User: The target is an EthD domain-containing protein from Agaricomycetidae.

Target sequence: MFQTVLTHPPLHSQLPSRAMSIRTDRVRLAGFLKKKQDLTTEEFLSYWLNNHGKLFSSLEIVKKNLLKYEQCHPSATAAGSLGQFIPLANWDGMVIFEGESYEKIMEVFTSTEYLNTAVPDEKNFLDREATQFLALDIATIHLQNGSQGLASL

Starting binder: SLASILKKMLERMKELRAKSSGKDAEKLDKAIEKTQEVLDDYIAKGGNSPEEDAEAVTKFLNIFPKYYVAQ

The predicted pose of the binder on its target:
């Protein structure tokens, strides 16, 4: 009785899987942090979040240039329980910075604001000599919720 | 440009070096040497590509926390 109508294109079901590619809309810098030796893990994580995090995110160059600033705190329960049985990552925290380009990210870390405020503050909680950084390309292979704020900004 | 950012950081490190002595001066000498190498390599490769920017940024940010001493 009802005929199949062929005039309604499905939005996404007709598109082929696109080839895997490196994103061109942003770049990522990862930091792998080591704490100052005289701090406990709890002291390090608390200072990093509550003191340094507030300071760094308050910088105008950070607000202007960074698309993302995330601190990744090791889970205390998982790290404590699993460390007895399996090797775990050899760092005390991980940080993610994203920007439209590596130039935009570098402007943050070479800015007068950063050098005069954040760098002295890092000496309060961070082993700066042991902390390492790596610039990363991003390939988004799966994104469950495609409606997040990805508008070009 | 990333090259101009690295040049400005080199100038700042040289200014700090001129005011430094002892162990701090030795660290700044190494920071200057290694940062100059990053800049020279970046320029020689042409610069201004995401791949070369990523390399230069990674090199510099692993030098800077280890050797940069603010007086």
């Amino acid at each position: 009785m009802f005929q199949t109508v062929l005039t309604h294109p499905p939005l996404h079901s007709q598109l082929p899987s696109r080839a895997m590619s490196i994103r061109t809309d942003r770049v990522r810098l990862a930091g792998f942090l080591k704490k100052k030796q005289d701090l406990t893990t709890e002291e390090f994580l608390s200072y990093w979040l509550n003191n340094h995090g507030k300071l760094f995110s308050s910088l105008e160059i950070v607000k202007k240039n960074l698309l993302k600033y995330e601190q990744c705190h090791p889970s205390a329960t998982a790290a404590g329980s699993l460390g007895q049985f399996i090797p775990l990552a050899n760092w005390d925290g991980m940080v993610i910075f994203e920007g439209e380009s590596y130039e935009k990210i570098m402007e943050v870390f070479t800015s007068t604001e950063y050098l005069n405020t954040a760098v002295p503050d890092e000496k309060n909680f961070l082993d700066r000599e042991a902390t390492q950084f790596l610039a990363l390309d991003i390939a988004t292979i799966h994104l469950q919720n495609g409606s997040q704020g990805l508008a070009s900004l | 440009s990333l090259a101009s950012i690295l040049k400005k950081m080199l100038e700042r490190m040289k200014e700090l070096r001129a005011k430094s002595s002892g162990k701090d001066a030795e660290k700044l000498d190494k920071a200057i040497e290694k940062t100059q190498e990053v800049l020279d390599d970046y320029i020689a490769k042409g610069g201004n590509s995401p791949e070369e920017d990523a390399e230069a940024v990674t090199k510099f940010l692993n030098i800077f926390p280890k050797y940069y001493v603010a007086q």

Expert: Every structure and every effect on binding described here comes from computation, not from an experiment.

User: Binder P50, in helix 3, only grazes target Y102. Give me a call on P50R: keep, cut, or indifferent?

Expert: Keep; predicted binding improves, and P50R enters the parent sequence. The arginine lies against target V27 and Y102 and hydrogen-bonds to the backbone of target R23. Its length probably lets it reach partners that proline cannot.

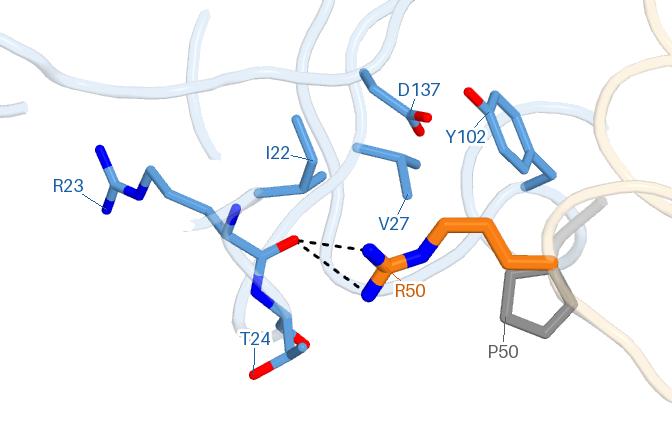
P50R, with the old side chain in gray, the new one in orange, and target residues including R23, V27, Y102 and D137 in blue. Only one of the repeated predictions is pictured each time, with dashes for its possible hydrogen bonds; some don't hold up in repeat predictions, and the text doesn't count them.

User: Binder A54, a turn along, rests on target Y102. Does A54L leave predicted affinity intact?

Expert: No, predicted affinity drops, so alanine stays. Leucine reaches target A135 and L136 as well as Y102, and binder V57 and Y68 gain contacts, but binder R50 leaves target V27. These mostly added contacts don't readily explain the drop.

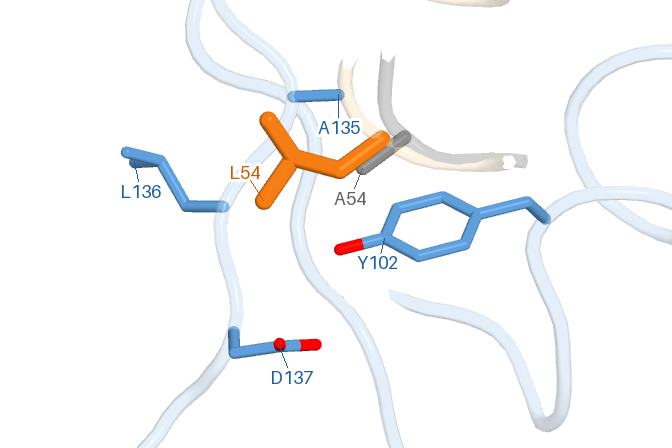
A54L beside target Y102, A135, L136 and D137.

User: Binder M61 would replace a helix 3 leucine nestled among target L29, M106, F109 and F133. If L61M were the only difference from the parent sequence, would binding remain the same?

Expert: No, it is predicted to increase, and the swap carries forward. Methionine touches the same residues, while binder F64 gains target Y114 and binder Y68 gains target L115. A flexible, unbranched chain may fit this hydrophobic patch more comfortably.

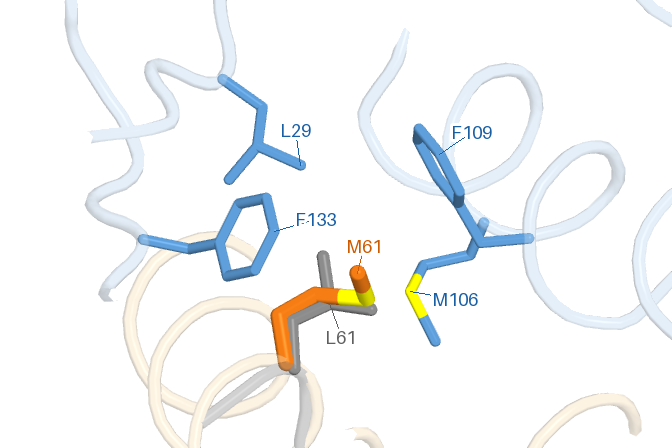
L61M among target L29, M106, F109 and F133.

User: Binder P65, late in helix 3, touches target R128 and F133. Would ordering P65F give me a better binder than I have now?

Expert: Yes, a better binder by prediction, making the parent sequence P50R/L61M/P65F. The ring retains both partners and adds target E122 and T131. That broader coverage seems to outweigh binder R50 slipping off target V27 and Y102, and binder F64 off target V119.

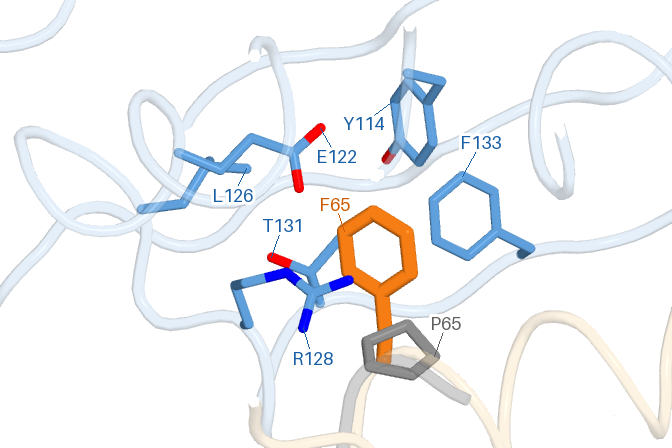
P65F with target E122, R128, T131 and F133.

User: Binder Y68, in the closing loop, leans on target L115. Is Y68R one to keep, cut, or shrug at?

Expert: Cut; computed binding worsens. Arginine leaves L115 for target R128, bringing positive charges together. Binder M9 also loses target L115 and binder F60 loses target T110, despite gains at binder R50 and V57. Repulsion and poorer hydrophobic coverage are the likely costs.

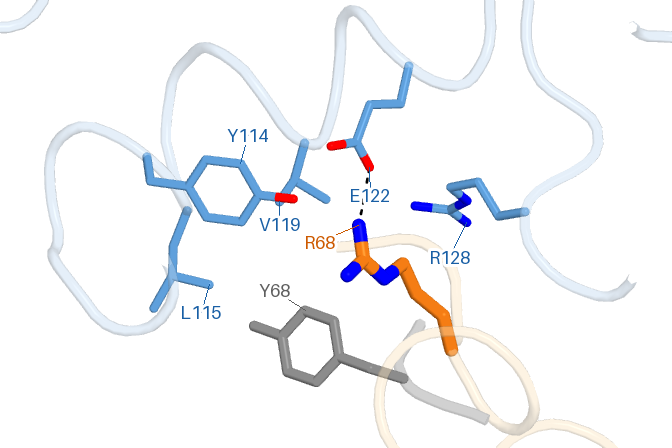
Y68R near target Y114, L115 and R128.

User: Binder F60, in helix 3, sits against target M106 and T110. Does affinity survive F60Y intact?

Expert: Yes, modelled affinity is about the same, and the parent sequence stands. Tyrosine holds M106 but loses T110. Binder R50 trades its hydrogen bond to target R23 for contact with V27, and binder F64 regains target V119. The added hydroxyl finds no evident partner.

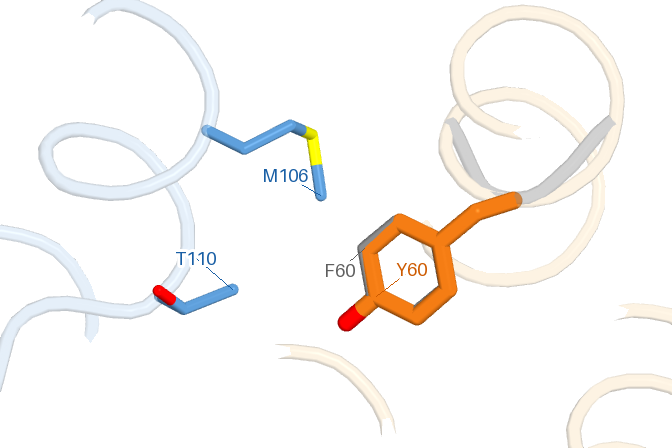
F60Y beside target M106 and T110.

User: Binder I5, in helix 1, meets target E103, M106 and T110. With I5Y as the only change, would binding remain the same?

Expert: Yes, it is expected to stay level, so the swap is left out. Tyrosine preserves those contacts and hydrogen-bonds to target E107. Other contacts form too, but binder M61 loses target M106 and binder Y68 loses target L115, so gains and losses may cancel.

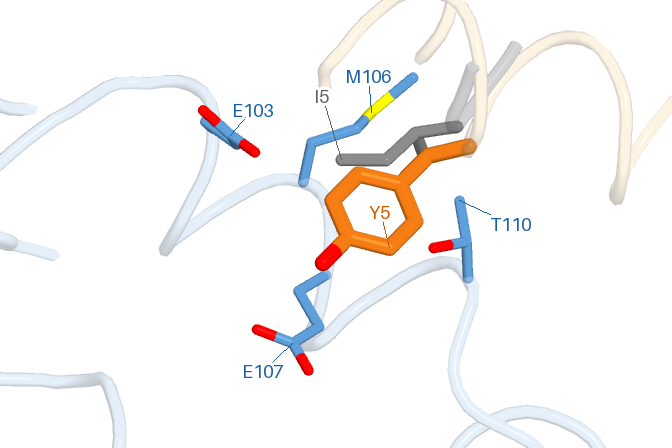
I5Y with target E103, M106, E107 and T110.

User: Would ordering I5L, replacing that same isoleucine, give me a better binder?

Expert: No, an equivalent one in the predictions, so isoleucine stays. Leucine touches target M106 and E107, giving up E103 and T110. This position appears to accept several bulky side chains, all of which reach M106.

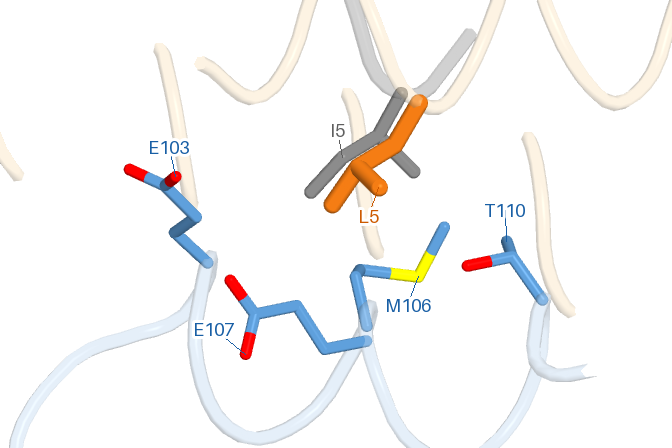
I5L with target E103, M106, E107 and T110.

User: Binder L2, at the start of helix 1, contacts target M106. What is your call on L2F: keep, cut, or indifferent?

Expert: Indifferent; predicted binding is flat, and leucine remains. The ring spreads across target Y102, E103 and M106, and binder L6 joins it on M106. However, binder S1 loses its hydrogen bond to target E103 and binder M61 loses M106, perhaps offsetting the added surface.

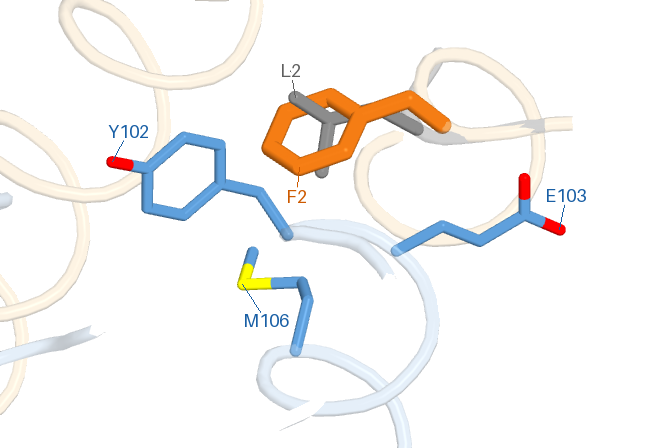
L2F beside target Y102, E103 and M106.

User: Binder A54 still rests on target Y102. Does A54L leave affinity intact in the present parent sequence?

Expert: Yes, this time computed affinity holds, though the swap is not adopted. Leucine again adds target A135 and L136. Binder R50 shifts from target R23 to lie against V27 and D137, and binder D53 loses target Y102. The swap's cost seems to depend on the surrounding sequence, but neither step rewards the extra bulk.

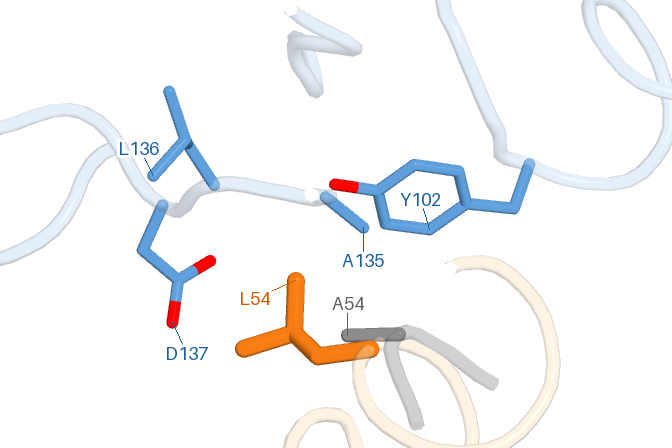
A54L with target Y102, A135, L136 and D137.

User: Binder F65 covers target E122, R128, T131 and F133. If F65D were the only difference, would binding remain the same?

Expert: No, it is predicted to decrease, so phenylalanine stays. Aspartate forms a salt bridge with target R128 and still touches F133, but it loses T131 and sits near the negatively charged E122. The salt bridge apparently cannot repay that repulsion and the loss of the ring.

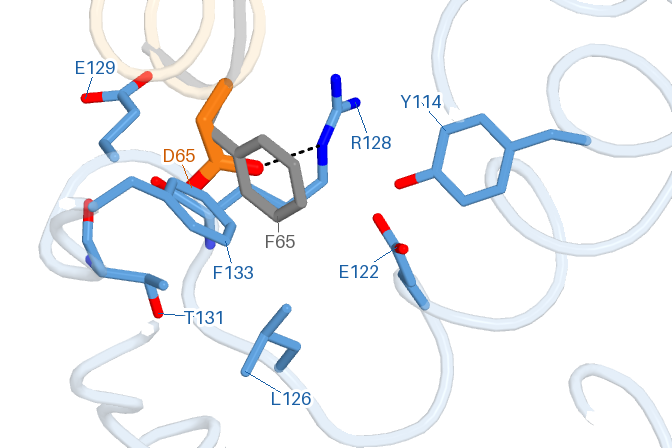
F65D among target E122, R128, T131 and F133.

User: Binder A70, in the closing loop, just brushes target K123. Would ordering A70R get me a better binder?

Expert: No, a comparable one is predicted, and the parent sequence is unchanged. The new residue hydrogen-bonds to target N116, to the backbone of L115 and, through its own backbone, to K123. Binder R12 meanwhile loses target L115. Polar bonds from a loose tail may gain little over bonds to water.

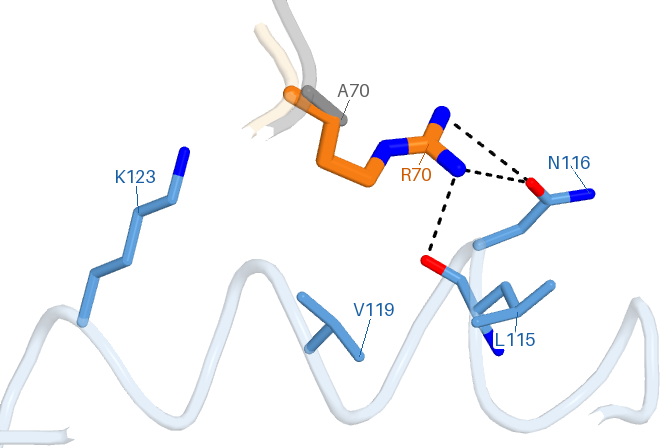
A70R near target L115, N116, V119 and K123.

User: Binder K19, in helix 1, has no lasting contact with the target. Keep, cut, or indifferent on K19A?

Expert: Indifferent; modelled binding hardly moves, so lysine stays. Alanine has no steady partner either, which probably explains the result, although binder R12 and R50 pick up contacts elsewhere.

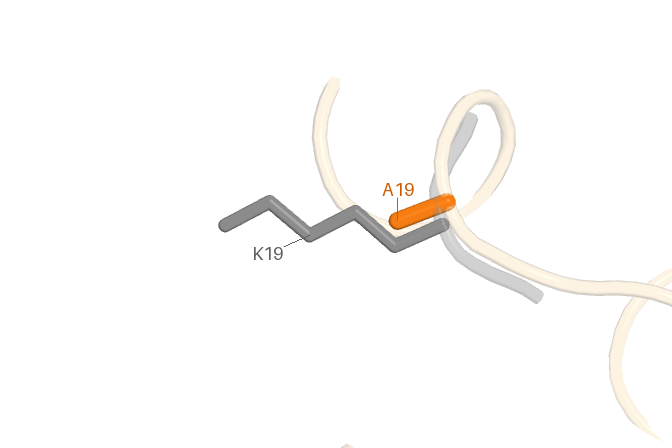
K19A, with no target residue near enough to be drawn.

User: Back at binder A70, with its faint touch on target K123, does A70E leave affinity intact?

Expert: Yes, expected affinity is intact, and alanine is retained. Glutamate only skims target L115 and K123, forming no salt bridge with the lysine. Neither charge seems to matter much at this position.

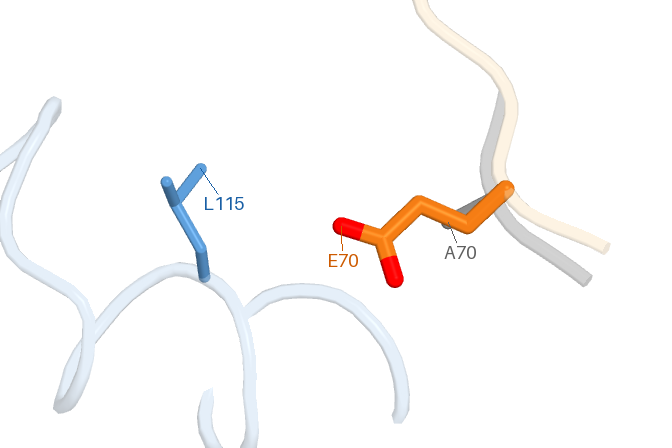
A70E beside target L115.

User: Binder Q71 ends the chain and has no stable target partner. If Q71N were the sole change, would binding remain the same?

Expert: Yes, the prediction is essentially unchanged, and glutamine stays. The shorter amide also fails to settle on the target, so the interface presumably feels little difference.

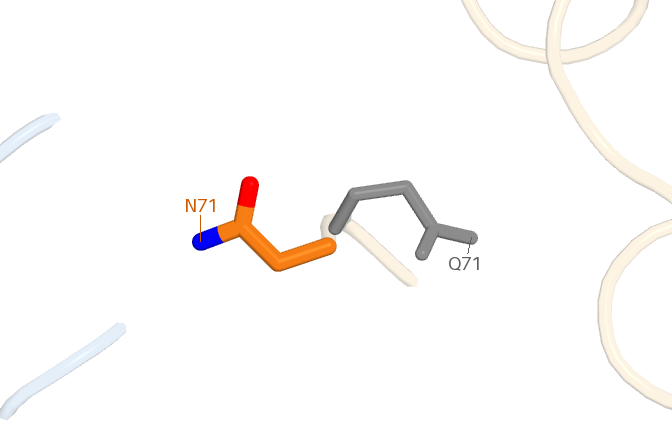
Q71N, with no target residue within drawing range.

User: Binder R12, in helix 1, touches target L115 and hydrogen-bonds to the backbone of target T110. Would R12Y be a better binder to order?

Expert: No, it is computed to be equivalent and is not carried forward. Tyrosine maintains the L115 contact without the hydrogen bond, suggesting that this bond is dispensable or that the ring makes up for it.

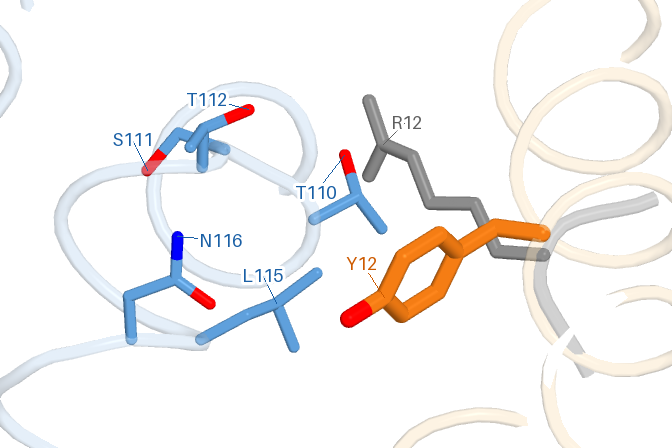
R12Y near target T110, L115 and N116.

User: Binder V57, in helix 3, lies against target Y102 and M106. Give me a call on V57A: keep, cut, or indifferent?

Expert: Indifferent; predicted binding is flat, so valine remains. Alanine still reaches both target residues. The helix probably passes close enough here for a methyl group to suffice.

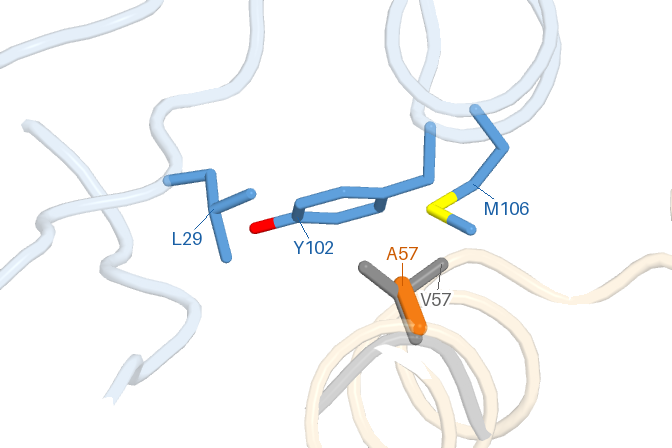
V57A with target L29, Y102 and M106.

User: Returning to binder L2 and its contact with target M106, does L2R leave affinity intact?

Expert: No, predicted affinity falls, and the swap is dropped. Arginine makes a salt bridge with target E103 but leaves M106. Binder M61 also loses M106, although binder L6 gains it. Since leucine and phenylalanine both touch that methionine and fare alike, hydrophobic contact here seems worth more than the charge pair.

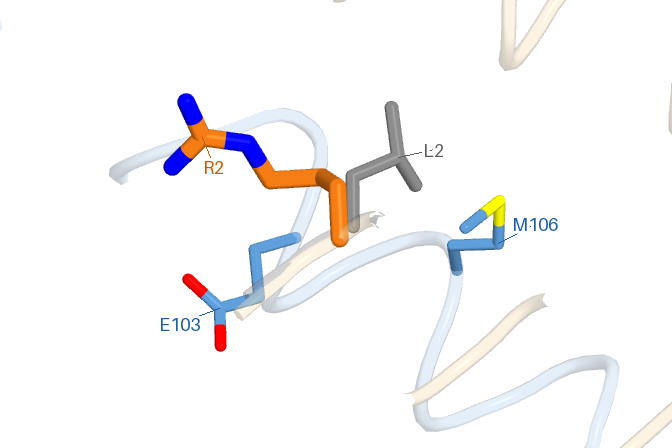
L2R beside target E103 and M106.

User: Which design is best overall, and what does this target want from a binder?

Expert: The best is P50R/L61M/P65F, predicted to bind far better than the starting design, with a confidently modelled interface.

Final sequence: SLASILKKMLERMKELRAKSSGKDAEKLDKAIEKTQEVLDDYIAKGGNSREEDAEAVTKFMNIFFKYYVAQ

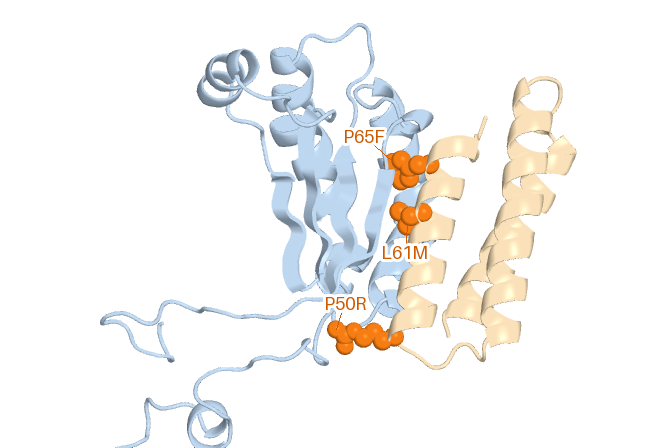
The whole final complex, with the target in pale blue, the binder in pale orange and the side chains that differ from the start as orange spheres.

The predictions favor a largely hydrophobic face on binder helix 3. They prefer flexible methionine to leucine at position 61, against target L29, M106, F109 and F133, and an aromatic ring at 65, across target E122, R128, T131 and F133. At 50 they prefer arginine, which in the final model hydrogen-bonds to the backbones of target R23 and R26 and pairs with D137. Small side chains suffice at binder 54 and 57, beside target Y102. Binder T58 and N62 hydrogen-bond to the backbone of a target strand at A135 and F133, binder F64 covers target Y114 and L115, and binder K27 pairs with target E129, though no step tests those positions.

Around that core, the predictions favor hydrophobic cover for target M106 and L115: leucine or phenylalanine at binder 2, and tyrosine over arginine at 68. Binder 5, 12 and 60 tolerate the alternatives tried, while swaps at 19, 70 and 71 bring no predicted gain.

The main thing to avoid is replacing the hydrophobic contacts at binder 2, 65 or 68 with charged residues, especially next to a like charge on the target. Even where such a swap creates a salt bridge, predicted binding is weaker.